# Varying an antibody against a cold shock domain

The target is a cold shock domain-containing protein from Gammaproteobacteria.

Target sequence: MEDPEYYKGIINTYNHLKGFGFIRREKGKDVFFFFEDFIERNANITIGDTVKFIIEKKPKGPRAFKIEVVSGIDQH

Starting antibody Fv: VH: QVQLVQSGAEVKKPGSSVKVSCKASGYTSSFLVAHWVRQAPGQGLEWIGVINVNNGLTAYNQKFKGRATITADKSTSTAYMELSSLRSEDTAVYYCARPLVRGDEFSGSLVVWGQGTLVTVSS VL: QIQLTQSPSSLSASVGDRVTITCSASSSVSYIYWYQQKPGKAPKAWIYKTSYLESGVPSRFSGSGSGTDYTLTISSLQPEDFATYYCQQDENDIYTFGGGTKVEIK

The two are predicted to dock like this:
Amino acid sequence: MEDPEYYKGIINTYNHLKGFGFIRREKGKDVFFFFEDFIERNANITIGDTVKFIIEKKPKGPRAFKIEVVSGIDQH
Amino acid sequence: QVQLVQSGAEVKKPGSSVKVSCKASGYTSSFLVAHWVRQAPGQGLEWIGVINVNNGLTAYNQKFKGRATITADKSTSTAYMELSSLRSEDTAVYYCARPLVRGDEFSGSLVVWGQGTLVTVSS
Amino acid sequence: QIQLTQSPSSLSASVGDRVTITCSASSSVSYIYWYQQKPGKAPKAWIYKTSYLESGVPSRFSGSGSGTDYTLTISSLQPEDFATYYCQQDENDIYTFGGGTKVEIK
């Protein structure tokens, strides 16, 4: 398995002081992320952005990794 | 393992300032935020404030706003707390402390503590 | 800022006793965190998010509560449980601690 399954979601919450947030998916639990889980160093993390990512299961729930903003999507 | 090593004990006169340092070894993503907590002799814990080491954002206990300044040097993984206009009631052990990211969640609990820095304010 | 009131401020109990410590918040909080501190040492994180034990914490410890009223319970007090216990909250990124409860073994 060389190509991990990528998911899409919307950045639902982000705490700028603590550096963590959650991604809302169409199906399933919100996915925890840490600011360093973005591929881009010093990514500008904005609530409402559409992102793609991989999921790793952790003891208390899923965590997102390799997060990238999906360009040009404006949600109404 | 992450360790927090603080600067040594200080003796200060009233009206002066003190700057305590807290250096993290084993710099990791879980050292994103540094908290400062003090404890006067025989007294409870008192939160001073917090800094996000990466972006410089801070929050303070209102009691210390205007006297406490928390800064960080990201390149050395060091946080600093400076307290000005010292009074005898500022005599305390000053701790730095930090939370850890627990895989798939953030906890507000302060898991890693420095050894403490005694600051004595006397005439 | 949210004030936390712990009760009692101190207590003495015998080995084997059930001990309950309360933490009351001045307004509703999402979680309470508990710390154990022994003389001359830094506090240790003990219970996080109200009810989850930190690694290495004995199962005789438990936490519960919601809203403004929270408790830490030791079901069967042991000699090593002699310490001061603090509650803490972090609502809106502003931390406050309770005044502490000193537990002494008779």
């Amino acid at each position: 398995m060389e190509d991990p399954e990528y998911y899409k979601g919307i950045i639902n919450t982000y705490n700028h002081l603590k550096g963590f947030g959650f991604i809302r998916r169409e199906k399933g639990k919100d996915v925890f992320f840490f600011f360093e889980d973005f591929i881009e160093r010093n990514a500008n993390i904005t609530i409402g952005d559409t992102v793609k990512f991989i999921i790793e299961k952790k003891p208390k729930g899923p965590r997102a990794f390799k997060i990238e903003v999906v360009s040009g999507i404006d949600q109404h | 393992q992450v360790q927090l090593v603080q600067s040594g004990a200080e003796v200060k006169k009233p009206g002066s300032s003190v700057k305590v340092s807290c250096k993290a070894s084993g710099y990791t993503s879980s050292f994103l935020v540094a908290h400062w907590v003090r404890q006067a002799p025989g007294q409870g814990l008192e939160w001073i404030g917090v800094i996000n080491v990466n972006n410089g954002l801070t929050a303070y206990n209102q009691k210390f706003k205007g006297r406490a300044t928390i800064t960080a040097d990201k390149s050395t993984s060091t946080a600093y707390m400076e307290l000005s206009s010292l009074r005898s009631e500022d005599t305390a052990v000053y701790y730095c402390a930090r939370p850890l990211v627990r895989g798939d969640e953030f906890s507000g609990s302060l898991v890693v503590w420095g050894q403490g820095t005694l600051v004595t304010v006397s005439s | 800022q949210i004030q936390l009131t712990q009760s009692p401020s101190s207590l003495s109990a015998s080995v084997g006793d059930r001990v309950t410590i309360t933490c009351s918040a001045s307004s509703s909080v999402s979680y309470i965190y508990w710390y154990q501190q022994k003389p001359g040492k830094a506090p240790k994180a003990w219970i996080y998010k109200t009810s989850y034990l930190e690694s290495g914490v004995p199962s005789r410890f438990s936490g519960s509560g919601s809203g403004t009223d929270y408790t830490l319970t030791i079901s069967s007090l042991q000699p090593e449980d002699f310490a001061t216990y603090y509650c803490q909250q972090d609502e809106n990124d502003i931390y406050t601690f309770g005044g502490g409860t000193k537990v002494e073994i008779k």

All structures and binding effects described here were predicted by computer, not measured in a laboratory.

## The first two heavy-chain loops

The first design carried H:L32F in CDR-H1. (H: and L: mark the antibody's heavy and light chains, each numbered sequentially; numbered residues without a prefix are the target's.) H:Leu32 rested against Lys18, Gly19, Phe34 and Phe35. Carrying phenylalanine, the antibody was predicted to attach about as firmly as before. The ring reached the same residues, and the starting design remained the reference, the best so far.

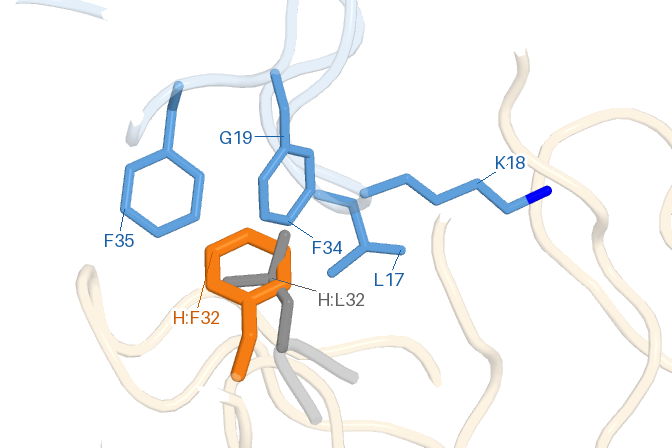
H:L32F near Lys18, Gly19, Phe34 and Phe35, with the old side chain gray, the new one orange and target residues blue. In every panel, a dashed line is a polar contact in that particular model; the text follows the consensus of the predictions, so the two can differ.

Consider next H:L32Y, which replaced the same leucine and also tended to leave predicted binding alone. Tyrosine kept only the Phe35 contact, while neighboring H:Val33 settled against Lys18, perhaps offsetting the loss. The reference stood.

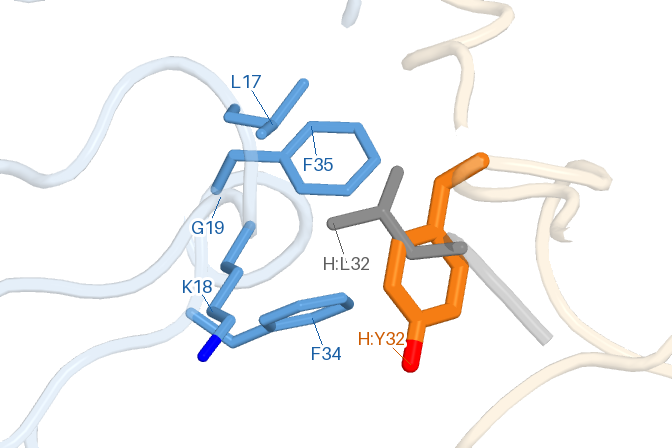
H:L32Y beside target Lys18, Gly19, Phe34 and Phe35.

H:V33N replaced a valine that only grazed Leu17 and Lys18. Versus the reference, this design was predicted to bind better. The asparagine formed a hydrogen bond to the backbone of Leu17, something valine's hydrocarbon side chain cannot do. That bond probably explained the gain, and the design became the reference.

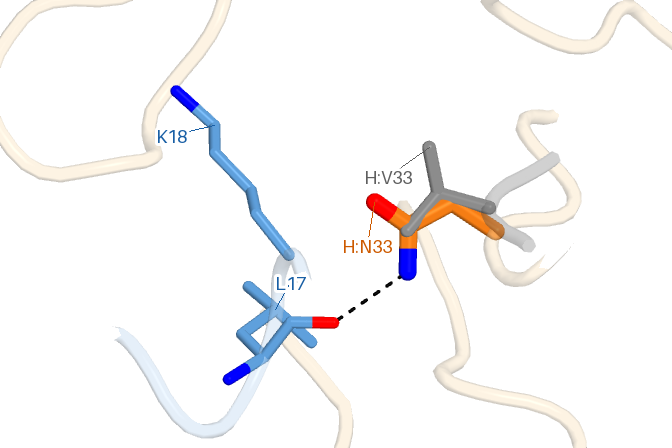
H:V33N beside target Leu17 and Lys18.

In CDR-H2, H:N55Y replaced an asparagine hydrogen-bonded to the backbone of His16. Compared with the reference, the design showed a loss of predicted affinity. Tyrosine merely brushed His16 and Ala43, and a new hydrogen bond from framework residue H:Lys74 to Asn42 apparently did not make up for the missing one.

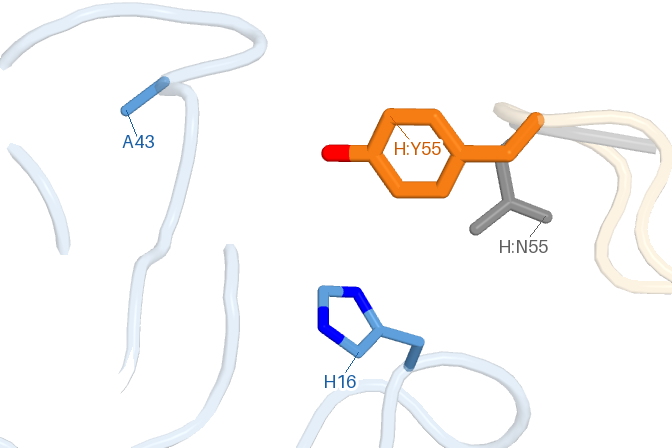
H:N55Y with target His16 and Ala43.

## Around target Leu17, Lys18 and Lys60

H:N33D/L:D93G changed both chains. H:Asn33 had bonded to the Leu17 backbone, while L:Asp93 in CDR-L3 had hydrogen-bonded to Asn15, touched Leu17 and formed a salt bridge with Lys18. The computed verdict was probably a far worse binder. No reliable bound pose emerged, so new contacts could not be read. Aspartate lacks asparagine's hydrogen-bond donor and glycine has no side chain, so either mutation could have been responsible.

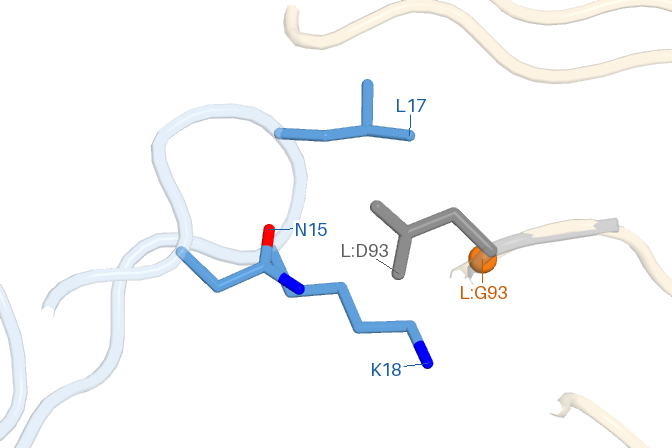
L:D93G, laid onto the reference's pose, near target Asn15, Leu17 and Lys18.

L:D93N alone swapped that same light-chain aspartate for its neutral amide. Relative to the reference, it hardly altered the modelled association and was not kept. Asparagine preserved the Asn15 bond and the Leu17 contact but lost the salt bridge, suggesting that charge was dispensable at this position.

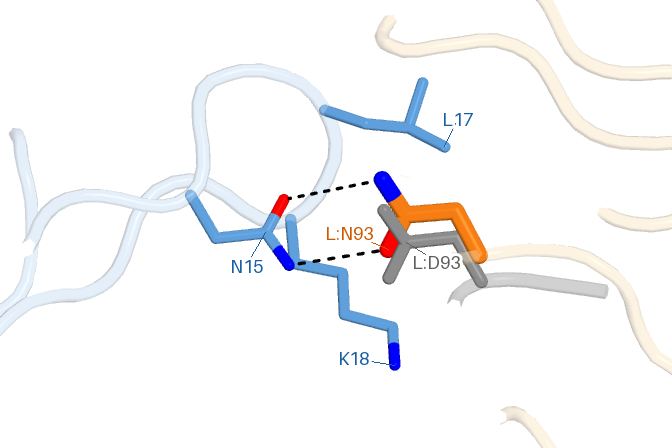
L:D93N with target Asn15, Leu17 and Lys18.

L:Y52R replaced a CDR-L2 tyrosine that lay against Lys60. With arginine there, the antibody was expected to attach with about equal firmness. The mutation put a positive charge near Lys60, which also lost its salt bridge to H:Glu105. Both changes looked unfavorable, so the contacts did not explain the neutral result. The tyrosine stayed.

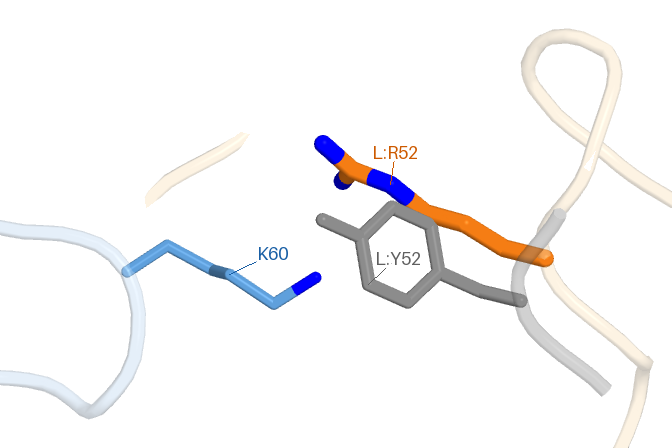
L:Y52R next to target Lys60.

H:N33E/H:D104S altered the asparagine bonded to Leu17 and a CDR-H3 aspartate. H:Asp104 had touched Lys58, Lys60 and Gly61, bonding to the backbone of the latter two. This pair tended to worsen predicted binding greatly. The glutamate lost the Leu17 bond and leaned on Lys18, as did H:Leu32. The serine kept the Gly61 bond and touched Phe32, Lys58 and Arg63. Losing the Leu17 bond was a plausible cause, though this design could not separate the mutations.

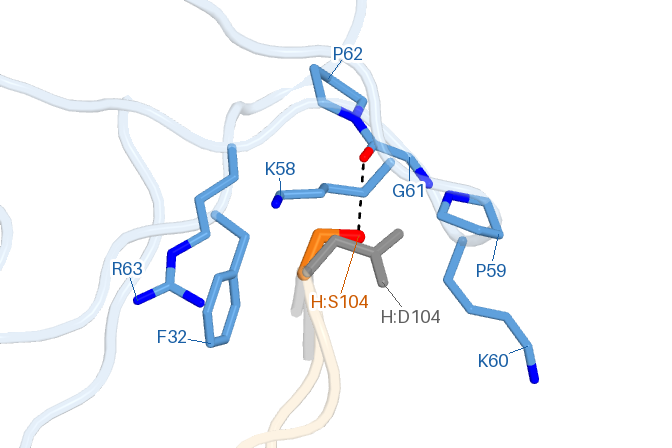
H:D104S among target Phe32, Lys58, Lys60, Gly61 and Arg63.

## The target's phenylalanines and nearby Lys18

H:L32F was tried again, now alongside H:Asn33, where the leucine touched only Phe35. Versus the reference, it bound better in the prediction and was carried forward. The ring reached both Phe34 and Phe35, and H:Lys74 gained a hydrogen bond to Asn42. Broader aromatic packing probably helped. Since the same mutation had been neutral beside H:Val33, its value appeared to depend on its neighbor.

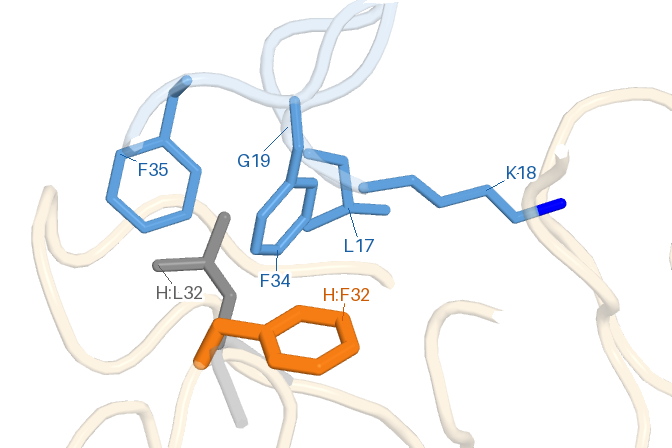
H:L32F with target Leu17, Lys18, Gly19, Phe34 and Phe35.

L:D90L replaced a CDR-L3 aspartate that formed a salt bridge with Lys18. In comparison to the reference, the design showed a large loss of computed affinity and could not be placed reliably on the target. Leucine may have left the lysine's charge poorly compensated within the interface. Of the two aspartates paired with Lys18, this one seemed the more important, although leucine was a harsher substitution than the asparagine tried at L:Asp93.

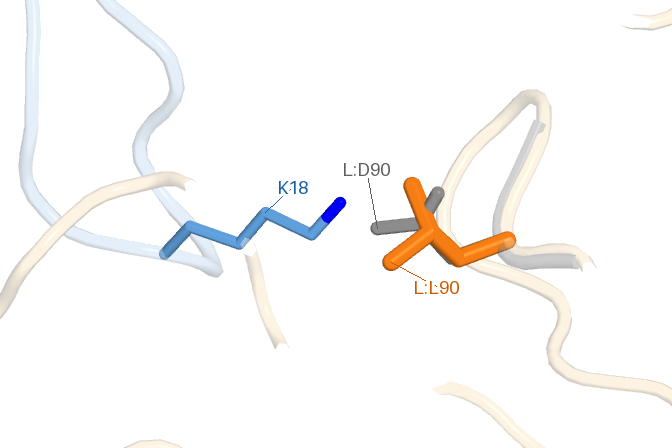
L:D90L, laid onto the reference's pose, beside target Lys18.

H:F32Y/H:F106E changed two rings. H:Phe32 had contacted Phe34 and Phe35, while H:Phe106 in CDR-H3 had nestled against target Lys18, Phe20 and Phe32. The prediction pointed to a probably worse binder. Tyrosine retained its predecessor's contacts and added packing and a hydrogen bond with Glu36, but glutamate kept only Phe20. Trading a ring for a charge on an aromatic surface was the likelier culprit.

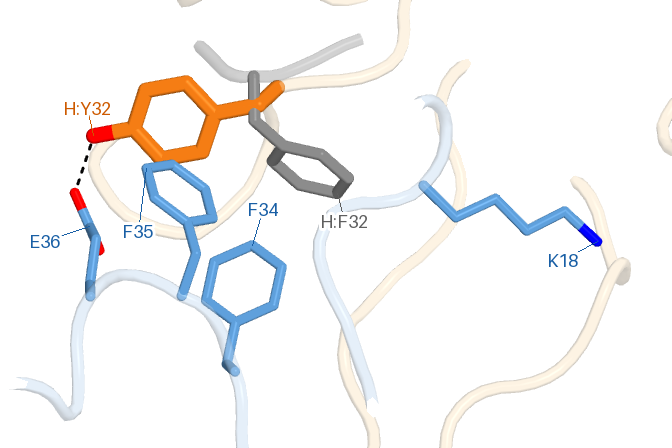
H:F32Y near target Lys18, Phe34, Phe35 and Glu36.

H:D104S/H:F106Y replaced the aspartate bonded to the Lys60 and Gly61 backbone, along with that same CDR-H3 ring. Relative to the reference, the pair strengthened the predicted association, and both mutations were kept. Tyrosine preserved the packing on target Lys18, Phe20 and Phe32. Serine bonded to Gly61 and touched Phe32, Lys58 and Arg63, while H:Glu105 stopped packing against Lys60.

The smaller serine may have fitted better, but neither mutation was tested alone. Its presence here did cast more suspicion on H:N33E in the earlier pairing.

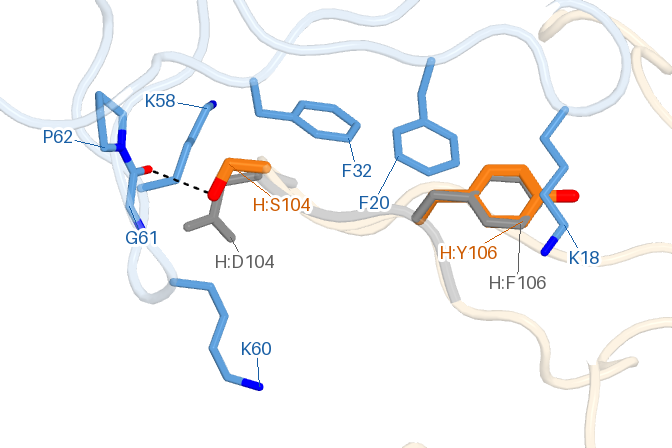
H:D104S/H:F106Y with target Lys18, Phe20, Phe32, Lys58, Lys60 and Gly61.

## The backbone of target His16 and Leu17

H:N52A replaced a CDR-H2 asparagine that touched Leu17 and hydrogen-bonded to the backbone of both His16 and Leu17. Carrying alanine, the antibody was predicted to attach less firmly. The methyl group still met Leu17, so the missing hydrogen bonds were the likely cost.

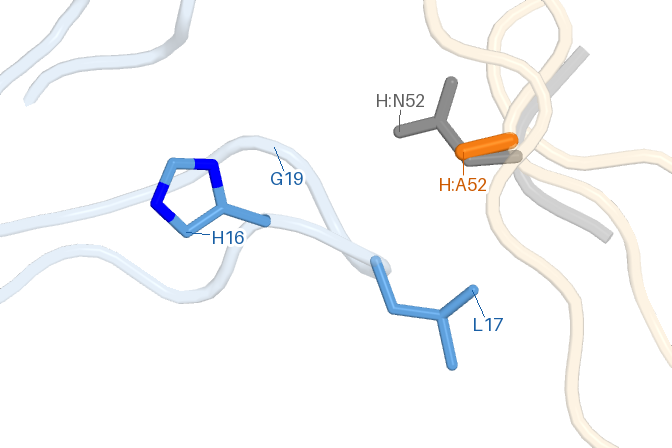
H:N52A near target His16, Leu17 and Gly19.

Consider H:N33M, which exchanged the asparagine bonded to the Leu17 backbone for a longer, nonpolar side chain. It tended to worsen modelled binding. Methionine lay against Leu17 and Lys18, and H:Leu57 also reached Leu17, but the added packing apparently could not replace a well-placed hydrogen bond.

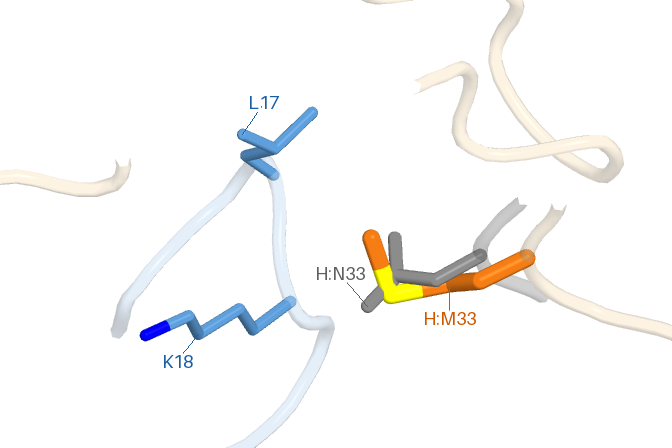
H:N33M beside target Leu17 and Lys18.

H:N33T/H:N55S replaced the asparagines bonded to the backbone of Leu17 and His16, respectively. By prediction, this was probably a far worse binder. Threonine only skimmed Leu17 and Lys18, and serine scarcely reached His16. Both can form hydrogen bonds, but they were perhaps too short to do so here. Each one's share of the loss was unresolved.

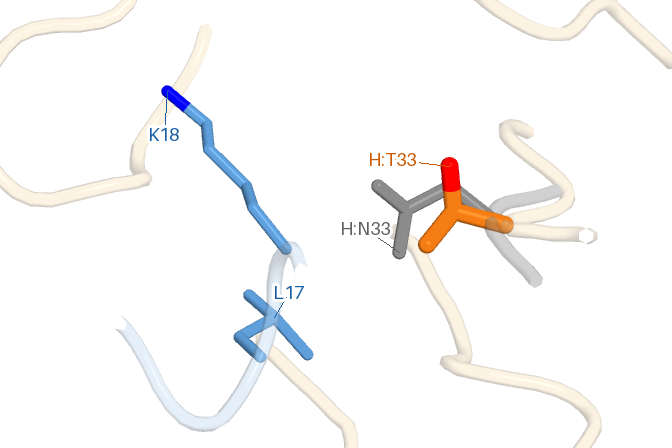
H:N33T beside target Leu17 and Lys18.

## What this target wants

The best design overall carried H:L32F/H:V33N/H:D104S/H:F106Y. It was predicted to bind far better than the start, with a confidently modelled interface.

Its sequence: VH: QVQLVQSGAEVKKPGSSVKVSCKASGYTSSFFNAHWVRQAPGQGLEWIGVINVNNGLTAYNQKFKGRATITADKSTSTAYMELSSLRSEDTAVYYCARPLVRGSEYSGSLVVWGQGTLVTVSS VL: QIQLTQSPSSLSASVGDRVTITCSASSSVSYIYWYQQKPGKAPKAWIYKTSYLESGVPSRFSGSGSGTDYTLTISSLQPEDFATYYCQQDENDIYTFGGGTKVEIK

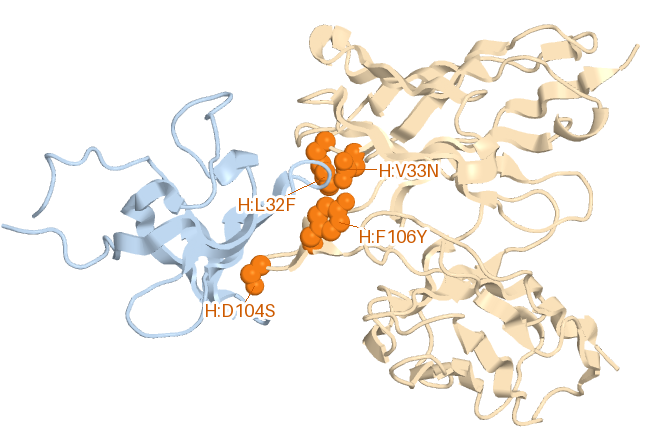
The whole final complex, with the target pale blue, the antibody pale orange and side chains that differ from the start as orange spheres.

The predictions favored asparagines at H:33, H:52 and H:55, whose amides bonded to the backbone of His16 and Leu17. They also favored aromatic rings against the target's phenylalanines: H:Phe32 on Phe34 and Phe35, once H:Asn33 was present, and H:Tyr106, together with the small H:Ser104, near target Phe20 and Phe32. On the light chain, they favored an acidic L:Asp90 opposite Lys18, whereas L:93 tolerated a neutral amide and L:52 an arginine.

The changes to avoid, on these predictions, were replacing any of the three backbone-binding asparagines, making L:90 hydrophobic and, probably, putting an acid in place of the ring at H:106.